User: The target is a DUF4440 domain-containing protein from Shewanella.

Target sequence: MKPRKIVTLLTGLSLLFSAGQSSLLFAHGDEKHTTEPTAFIGMETAPAKRVQQFHQALKAGDEAIVKQLLTEDVLIYEGGNAERSLADYASHHMGADMAYLKNLTITLKEQQVKVVGDIAISTAISHATGEYKGKQIDSTAMETIVLSKQHDGSWKIIHIHWS

Starting nanobody, numbered sequentially: EVQLLESGGGLVQPGGSLRLSCAASGRTIYYAPLAWFRQAPGKERELVSEILMATIIEYADSVKGRFTISRDNSKNTLYLQMNSLKPEDTAVYYCNAESFEGNKELEYWGQGTLVTVSS

Modelled complex:
Amino acid sequence: MKPRKIVTLLTGLSLLFSAGQSSLLFAHGDEKHTTEPTAFIGMETAPAKRVQQFHQALKAGDEAIVKQLLTEDVLIYEGGNAERSLADYASHHMGADMAYLKNLTITLKEQQVKVVGDIAISTAISHATGEYKGKQIDSTAMETIVLSKQHDGSWKIIHIHWS
Amino acid sequence: EVQLLESGGGLVQPGGSLRLSCAASGRTIYYAPLAWFRQAPGKERELVSEILMATIIEYADSVKGRFTISRDNSKNTLYLQMNSLKPEDTAVYYCNAESFEGNKELEYWGQGTLVTVSS
């Protein structure tokens, strides 16, 4: 066995952010304004629910559900690299994502989902905190997911960009 | 399967520099933990530097400021630039990578490359 030299863990009590829920917004005469952007848009749509299922499956390590949510020819771009099929993503990158996310607290800071015909685009910002491989994690991630409506009416992910 | 091949070791005088390379074959190592370890004669293997999730970089205190870990994704290669070398840096340096086959985590080691820092 090859022990990693472990840096001393300094786990401070970080700010507690729940899994992303928008605050309560109550009935008032509201208008769309460009000066005060809304952090959560389109969350009730079917594509948004598929993105939520994808995030949950990755964090839970549920390989079968992740594979059901992606097309066979999905494109995944991250950090100067790309996978161009589900098989390619599943061969290495998916396991790395699952191992990374498993014990982290992920807080959704914003998500906007726009549906245009048979295409949906989800953009999100999230914050990850916790420990991975003996290191404290405190990072912000940006995500774009494109979904396509399938012939059977279901939505599947056809493209992901993570940064 | 992943195979790791280190190169770039050798004999160098104190204060000198060396650049180690670890070429990976078989599959990409980009998103997995990547590390350099070293083992001096009579000592246990110790972590020198690592990259986690492509962007999280750590160094052992004894090498911080002198060593720089990096990678080139197009060549599937991990590097260690070693500057201001000291006799206590003398060791066999090993490349380490983890890979995933589905949910299965696998660990790979190179054969090592010897660095000797001596006058």

All structures and binding outcomes here are computed rather than measured. What happens on changing the binder's phenylalanine 100 to isoleucine?

Expert: The edit is expected to hurt. In the parent, Phe100 of CDR3 lies against the target's helical His92, Gly95, Ala96 and Ala99, and its backbone hydrogen-bonds to His92. The candidate cannot be placed reliably, so its contacts offer no explanation.

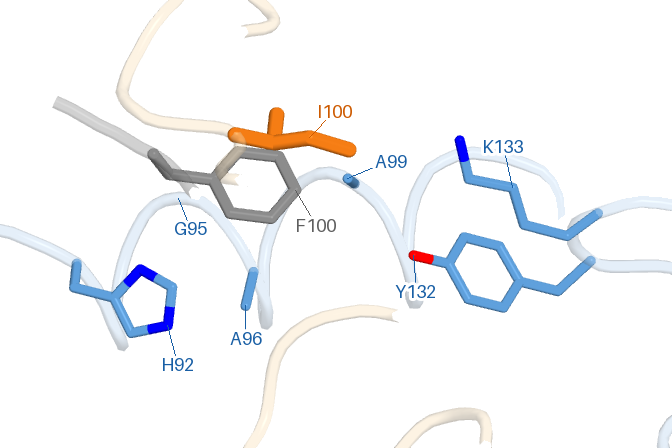
Phenylalanine 100 to isoleucine, overlaid on the parent's pose, with the old side chain gray, the new one orange and target residues including His92 and Ala96 blue. The close-ups each come from a single predicted structure, whose polar contacts are dashed; a bond that most other predictions lack is treated as absent in the text.

User: What about glutamate 98 to tyrosine with phenylalanine 100 to leucine?

Expert: Predicted binding is weaker. Besides replacing the ring at 100, this removes the CDR3 charge that forms a salt bridge with target Lys133. No dependable pose emerges, and either edit could be responsible.

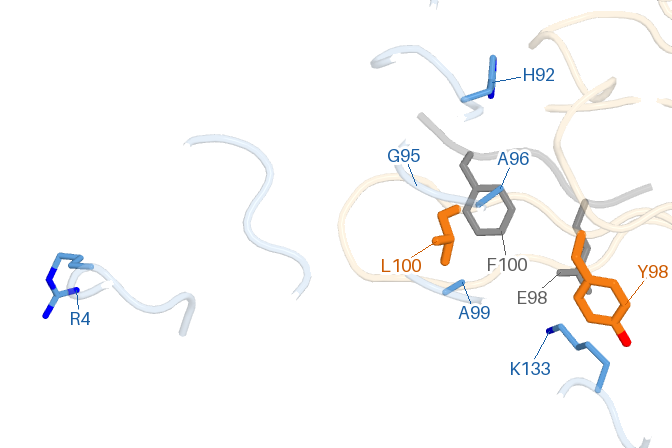
Glutamate 98 to tyrosine and phenylalanine 100 to leucine, with target His92, Ala96 and Lys133.

User: And glutamate 98 to tyrosine with phenylalanine 100 to arginine?

Expert: This pair is also predicted to be damaging. The same salt bridge is sacrificed, and a charged arginine may suit the target's glycine and alanine patch poorly, though the pose is too uncertain to tell.

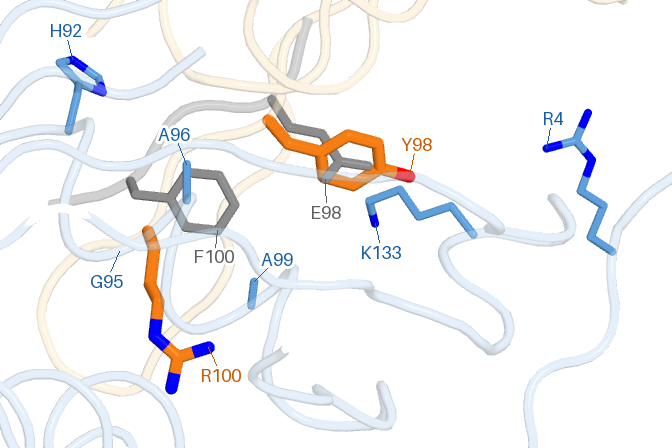
Glutamate 98 to tyrosine and phenylalanine 100 to arginine, with target His92, Ala99 and Lys133.

User: How do asparagine 96 to valine, phenylalanine 100 to tyrosine and glutamate 107 to asparagine fare together?

Expert: The candidate is expected to be a weaker binder. The parent's Asn96 and Glu107, both in CDR3, make no lasting target contact, and the new residues cannot be positioned with confidence. Every candidate so far replaces binder Phe100, which suggests that it matters, although companion edits cloud the comparison.

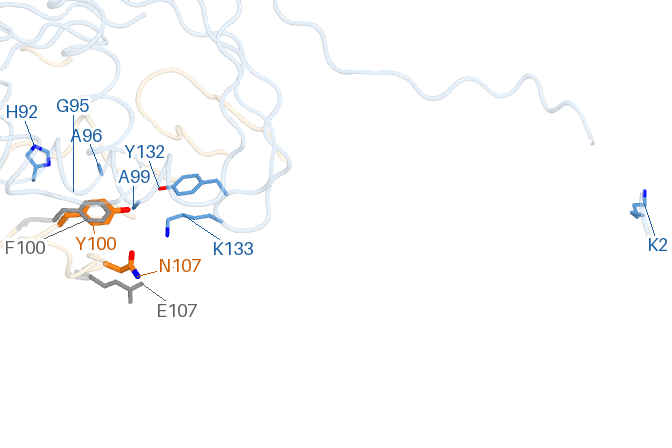
Phenylalanine 100 to tyrosine and glutamate 107 to asparagine, with target His92, Tyr132 and Lys133.

User: What does tyrosine 30 to phenylalanine do?

Expert: It is predicted to be tolerated, with little net change. Tyr30 in CDR1 rests on target Asn81, whereas phenylalanine only grazes it, and binder Tyr31 stops packing against target Glu78. The hydroxyl seems dispensable in this pose. The starting design remains the parent.

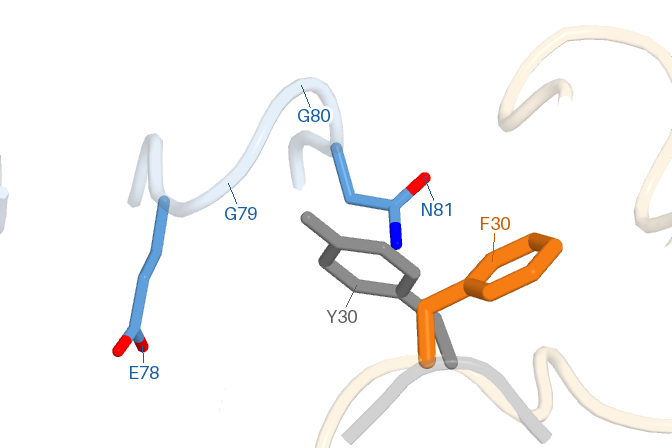
Tyrosine 30 to phenylalanine, beside target Glu78, Gly79, Gly80 and Asn81.

User: What about isoleucine 29 to valine, glutamate 50 to isoleucine and asparagine 103 to leucine?

Expert: Together they are expected to help, and this candidate becomes the parent. In CDR3, Asn103 only brushes target Gly61 and Glu63, while leucine settles against Glu63 and Met98. Neighbouring binder Gly102 gains a backbone-to-backbone hydrogen bond with target Ser91, although binder Tyr31 loses its packing with target Asn81. Binder positions 29 and 50 hardly touch the target before or after. Added nonpolar contact at 103 is a plausible cause, but no candidate isolates it.

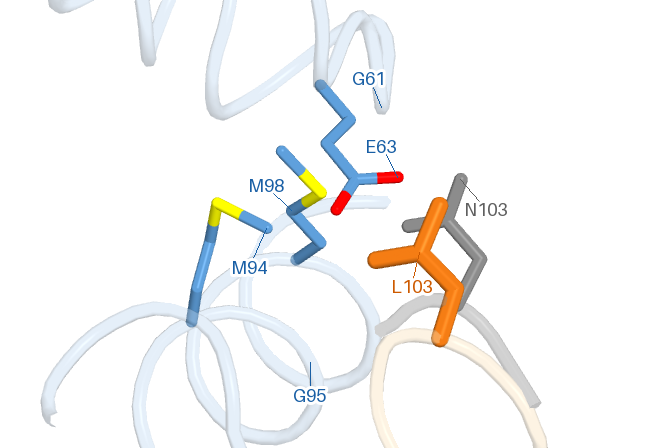
Asparagine 103 to leucine, with target Gly61, Glu63 and Met98.

User: And tyrosine 31 to arginine with glutamate 58 to glycine?

Expert: Predicted binding is weaker than the new parent's. In CDR1, Tyr31 lies against target Glu78 and His93 and hydrogen-bonds to the Glu78 backbone. Arginine keeps the packing and trades that bond for one to His93, plus salt bridges with target Glu78 and Asp97. In CDR2, glycine gives up Glu58's packing and salt bridge with target Lys135. That loss, or the cost of stripping water from arginine, may outweigh the new pairings.

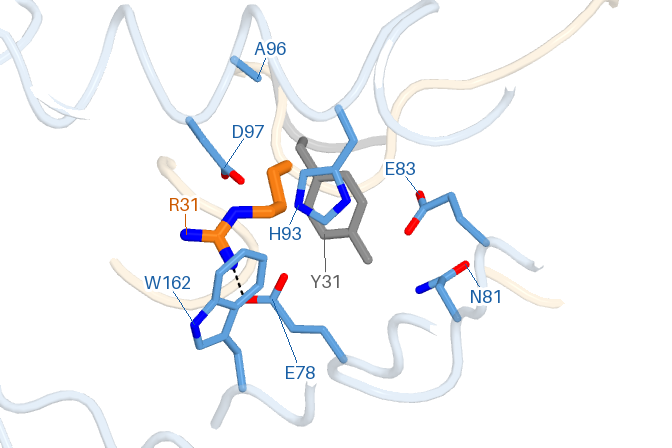
Tyrosine 31 to arginine, among target Glu78, His93 and Asp97.

User: How about tyrosine 31 to phenylalanine with glutamate 58 to aspartate?

Expert: This is predicted to be advantageous, and both edits carry forward. Phe31 loses the hydrogen bond to the target backbone but touches target Asn81 as well as Glu78 and His93. The shorter Asp58 preserves the packing and salt bridge with target Lys135. A plain ring and a retained acid appear to suit these sites, though their contributions cannot be separated.

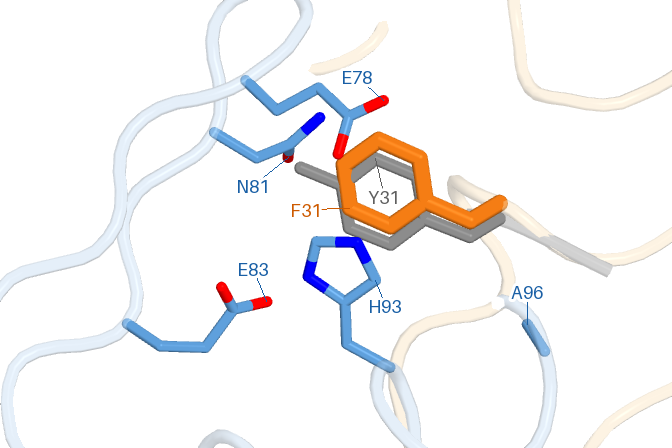
Tyrosine 31 to phenylalanine, with target Glu78, Asn81 and His93.

User: What happens with glutamate 98 to glutamine?

Expert: Predicted binding is stronger, so the edit joins the parent. The salt bridge to target Lys133 becomes a hydrogen bond with packing. Elsewhere, binder Arg27 gains a hydrogen bond to the backbone of target Ser91, while binder Phe100 loses its bond to target His92. A neutral amide may engage the lysine while being cheaper to shield from water than an acid.

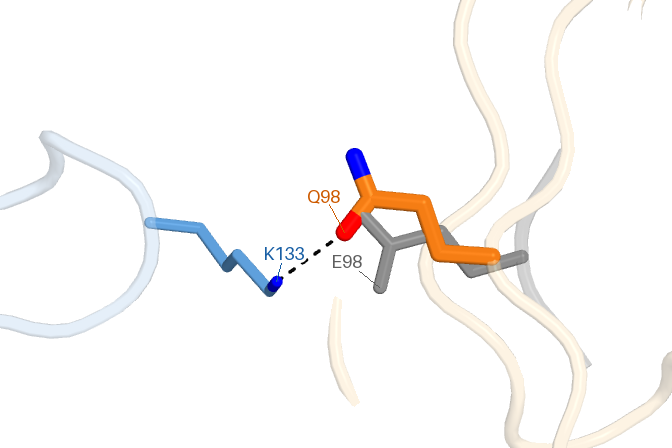
Glutamate 98 to glutamine, next to target Lys133.

User: And phenylalanine 31 to histidine?

Expert: That is expected to hurt. Histidine still lies against target Glu78 and His93, and it hydrogen-bonds to Asn81 and His93, but the packing with Asn81 goes. Binder Phe100 regains its bond to target His92, while binder Arg27 and Met53 lose contacts with target Ser91 and Ala96, respectively. The added polar bonds apparently do not repay these losses.

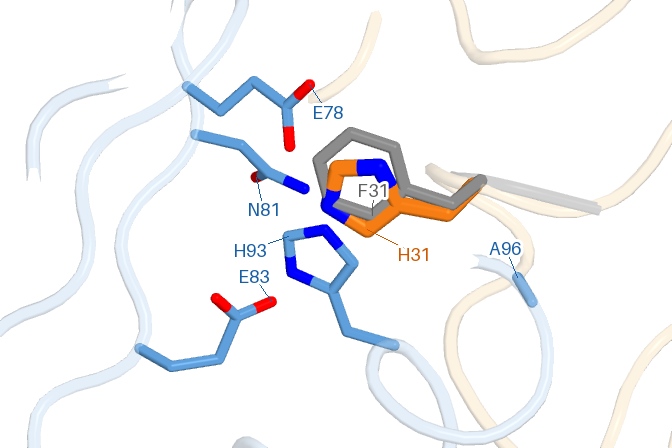
Phenylalanine 31 to histidine, with the parent overlaid on the new pose, near target Glu78, Asn81 and His93.

User: What about threonine 28 to valine, aspartate 58 to glutamate and glutamine 98 to glutamate?

Expert: The candidate is expected to be a weaker binder. Val28 in CDR1 loses threonine's contact with target His92, although binder Arg27, Val29 and Phe100 gain contacts there. Glu58 and Glu98 form salt bridges with target Lys135 and Lys133, but glutamine's packing disappears. So do binder Arg27's bond to target Ser91 and binder Ile56's contact with target Ile137. Undoing the favorable edit at 98 probably contributes.

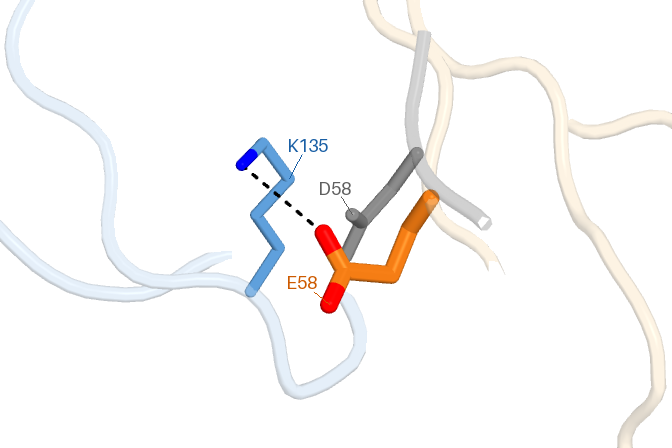
Aspartate 58 to glutamate, beside target Lys135.

User: How do leucine 52 to phenylalanine and glycine 102 to valine fare?

Expert: They are predicted to be severely damaging. In the parent, Leu52 of CDR2 sits against target Tyr132, Lys133 and Lys135, and Gly102 bonds backbone to backbone with target Ser91. The candidate has no trustworthy pose. Either larger side chain might crowd the interface, and valine could also disfavor a loop shape that glycine allows.

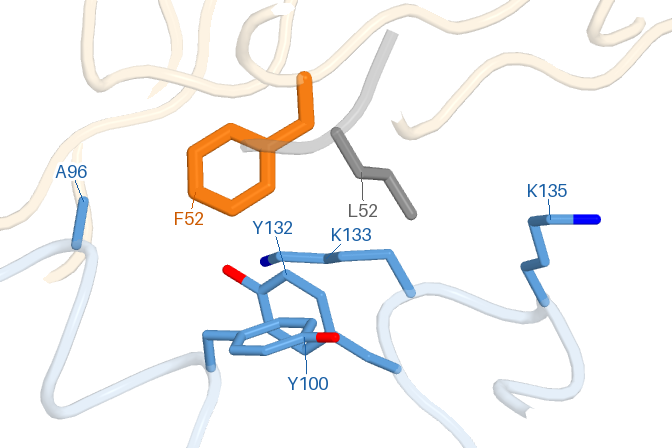
Leucine 52 to phenylalanine, overlaid on the parent's pose, with target Tyr132, Lys133 and Lys135.

User: What of methionine 53 to glutamate with leucine 103 to methionine?

Expert: Predicted binding is weaker. Met53 in CDR2 rests on target Ala96 and Tyr100. Glutamate keeps only the latter and brings its negative charge near target Glu78. Met103 extends leucine's contact with target Glu63 to Gly95 and Met98, but the pose shifts, breaking CDR1 hydrogen bonds to target Ser91 and Gly79 and separating binder Ile56 from target Tyr100. Charge repulsion is a likely contributor.

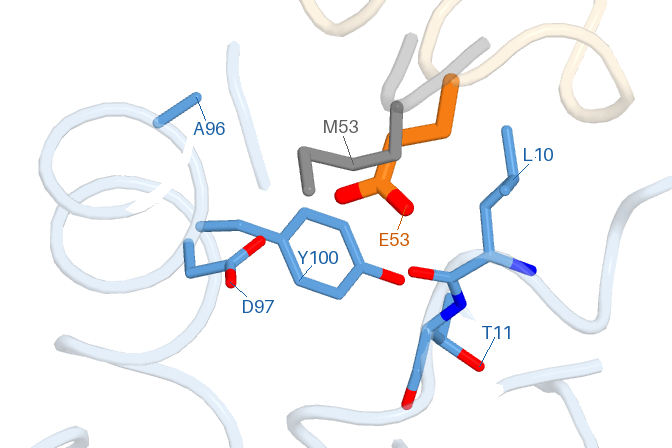
Methionine 53 to glutamate, with target Ala96, Asp97 and Tyr100.

User: And proline 33 to valine?

Expert: This is expected to help greatly, and the candidate becomes the parent. Pro33 in CDR1 touches target Lys133, yet valine has no steady target contact. Instead the pose shifts. Binder Tyr30 now packs against and hydrogen-bonds to target Glu78, releasing the Gly79 backbone. Binder Val29 replaces Thr28 against target His92, and binder Arg27 loses its bond to target Ser91. The benefit seems indirect, perhaps because removing proline's backbone constraint lets CDR1 settle differently.

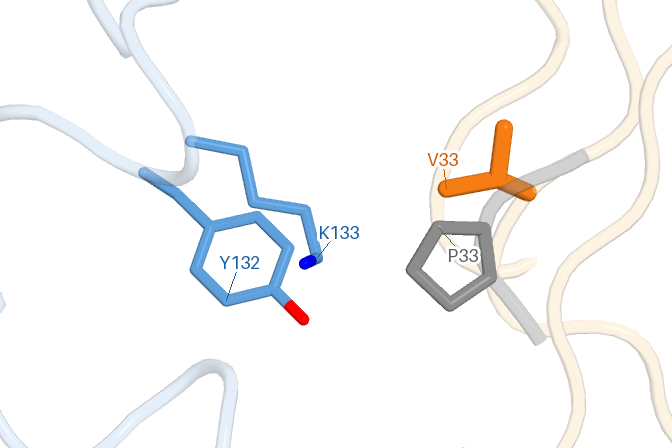
Proline 33 to valine, with target Tyr132 and Lys133.

User: What about arginine 27 to asparagine, tyrosine 30 to glutamate and methionine 53 to asparagine?

Expert: Predicted binding is far weaker. The parent's Tyr30 now contacts target Glu78, Asn81, His92, His93 and Ala96, and glutamate forfeits all that while approaching the like-charged target Glu83. Met53 covers target Ala96, Asp97 and Tyr100, whereas asparagine scarcely reaches Tyr100. Position 27 loses only a glancing contact with target His92. As the pose shifts, binder Leu52 gains contact with target Lys133, but binder residues 54 to 56 lose packing. The edits at 30 and 53 look the most costly, though neither is isolated.

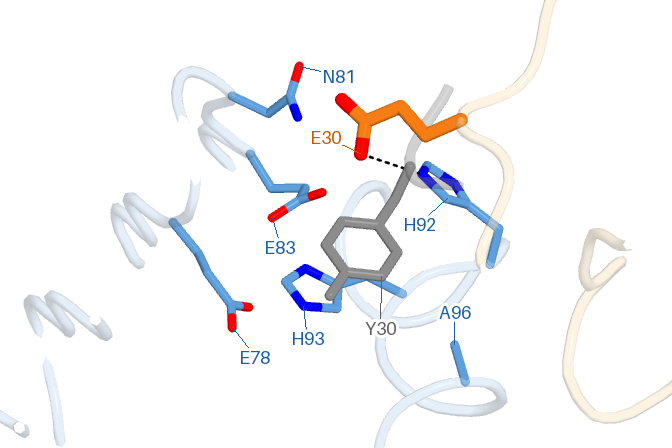
Tyrosine 30 to glutamate, among target Glu78, Glu83, His92 and His93.

User: What does leucine 52 to phenylalanine do alone?

Expert: It is expected to hurt. Leucine lies against target Tyr100 and Tyr132, and phenylalanine keeps both while adding target Ile137. The contacts do not explain the decline, though the rigid ring may fit less comfortably.

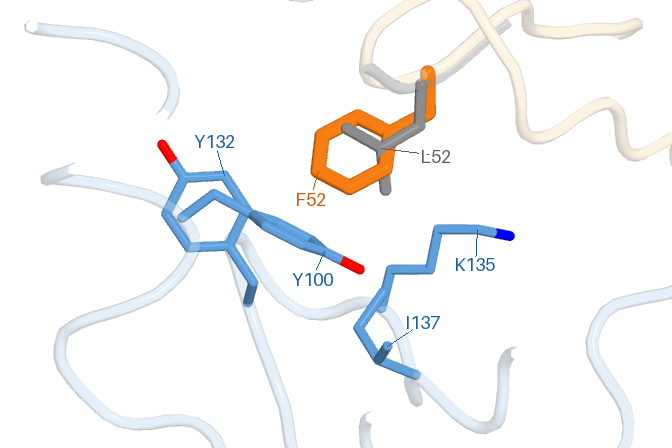
Leucine 52 to phenylalanine, with target Tyr100, Tyr132 and Ile137.

User: Which design is best overall, and what does this target want from a binder?

Expert: The best is the candidate that introduces proline 33 to valine, and it is expected to be a much stronger binder than the start. It also carries isoleucine 29 to valine, tyrosine 31 to phenylalanine, glutamate 50 to isoleucine, glutamate 58 to aspartate, glutamate 98 to glutamine and asparagine 103 to leucine.

Final sequence: EVQLLESGGGLVQPGGSLRLSCAASGRTVYFAVLAWFRQAPGKERELVSIILMATIIDYADSVKGRFTISRDNSKNTLYLQMNSLKPEDTAVYYCNAQSFEGLKELEYWGQGTLVTVSS

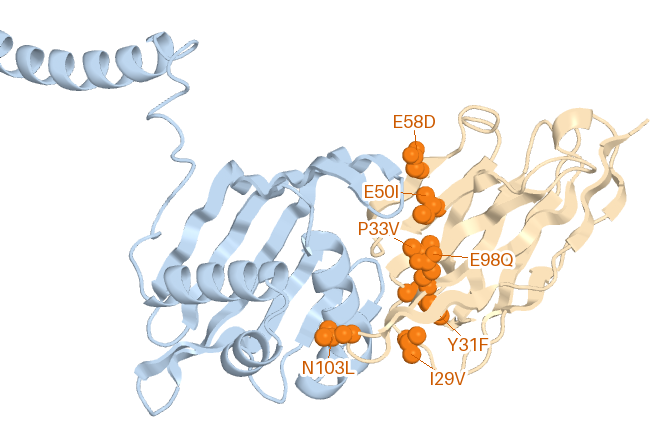
The whole final complex, with the target pale blue, the binder pale orange and side chains that differ from the start as orange spheres.

In this confidently modelled interface, the predictions favor aromatic and nonpolar side chains against the target's helical surface. In CDR1, Tyr30 spans target Glu78, Asn81, His92, His93 and Ala96, Val29 touches His92, and valine is preferred to proline at 33. Phenylalanine is favored over histidine at 31, although it makes no steady contact in the final pose. In CDR2, Leu52 meets target Tyr100 and Tyr132, and Met53 covers target Ala96, Asp97 and Tyr100. In CDR3, Phe100 lies over target Gly95, Ala96 and Ala99, Gly102 bonds to the backbone of target Ser91, and Leu103 rests against target Glu63.

At the target's lysines, the predictions favor polar partners: binder Asp58 for Lys135, and neutral Gln98 alongside acidic Glu105 for Lys133. They argue against replacing binder Phe100 or putting phenylalanine at 52. On the less direct evidence of combined edits, they also disfavor valine at 102, losing the acid at 58, and placing acids at 30 or 53 near the target's glutamates.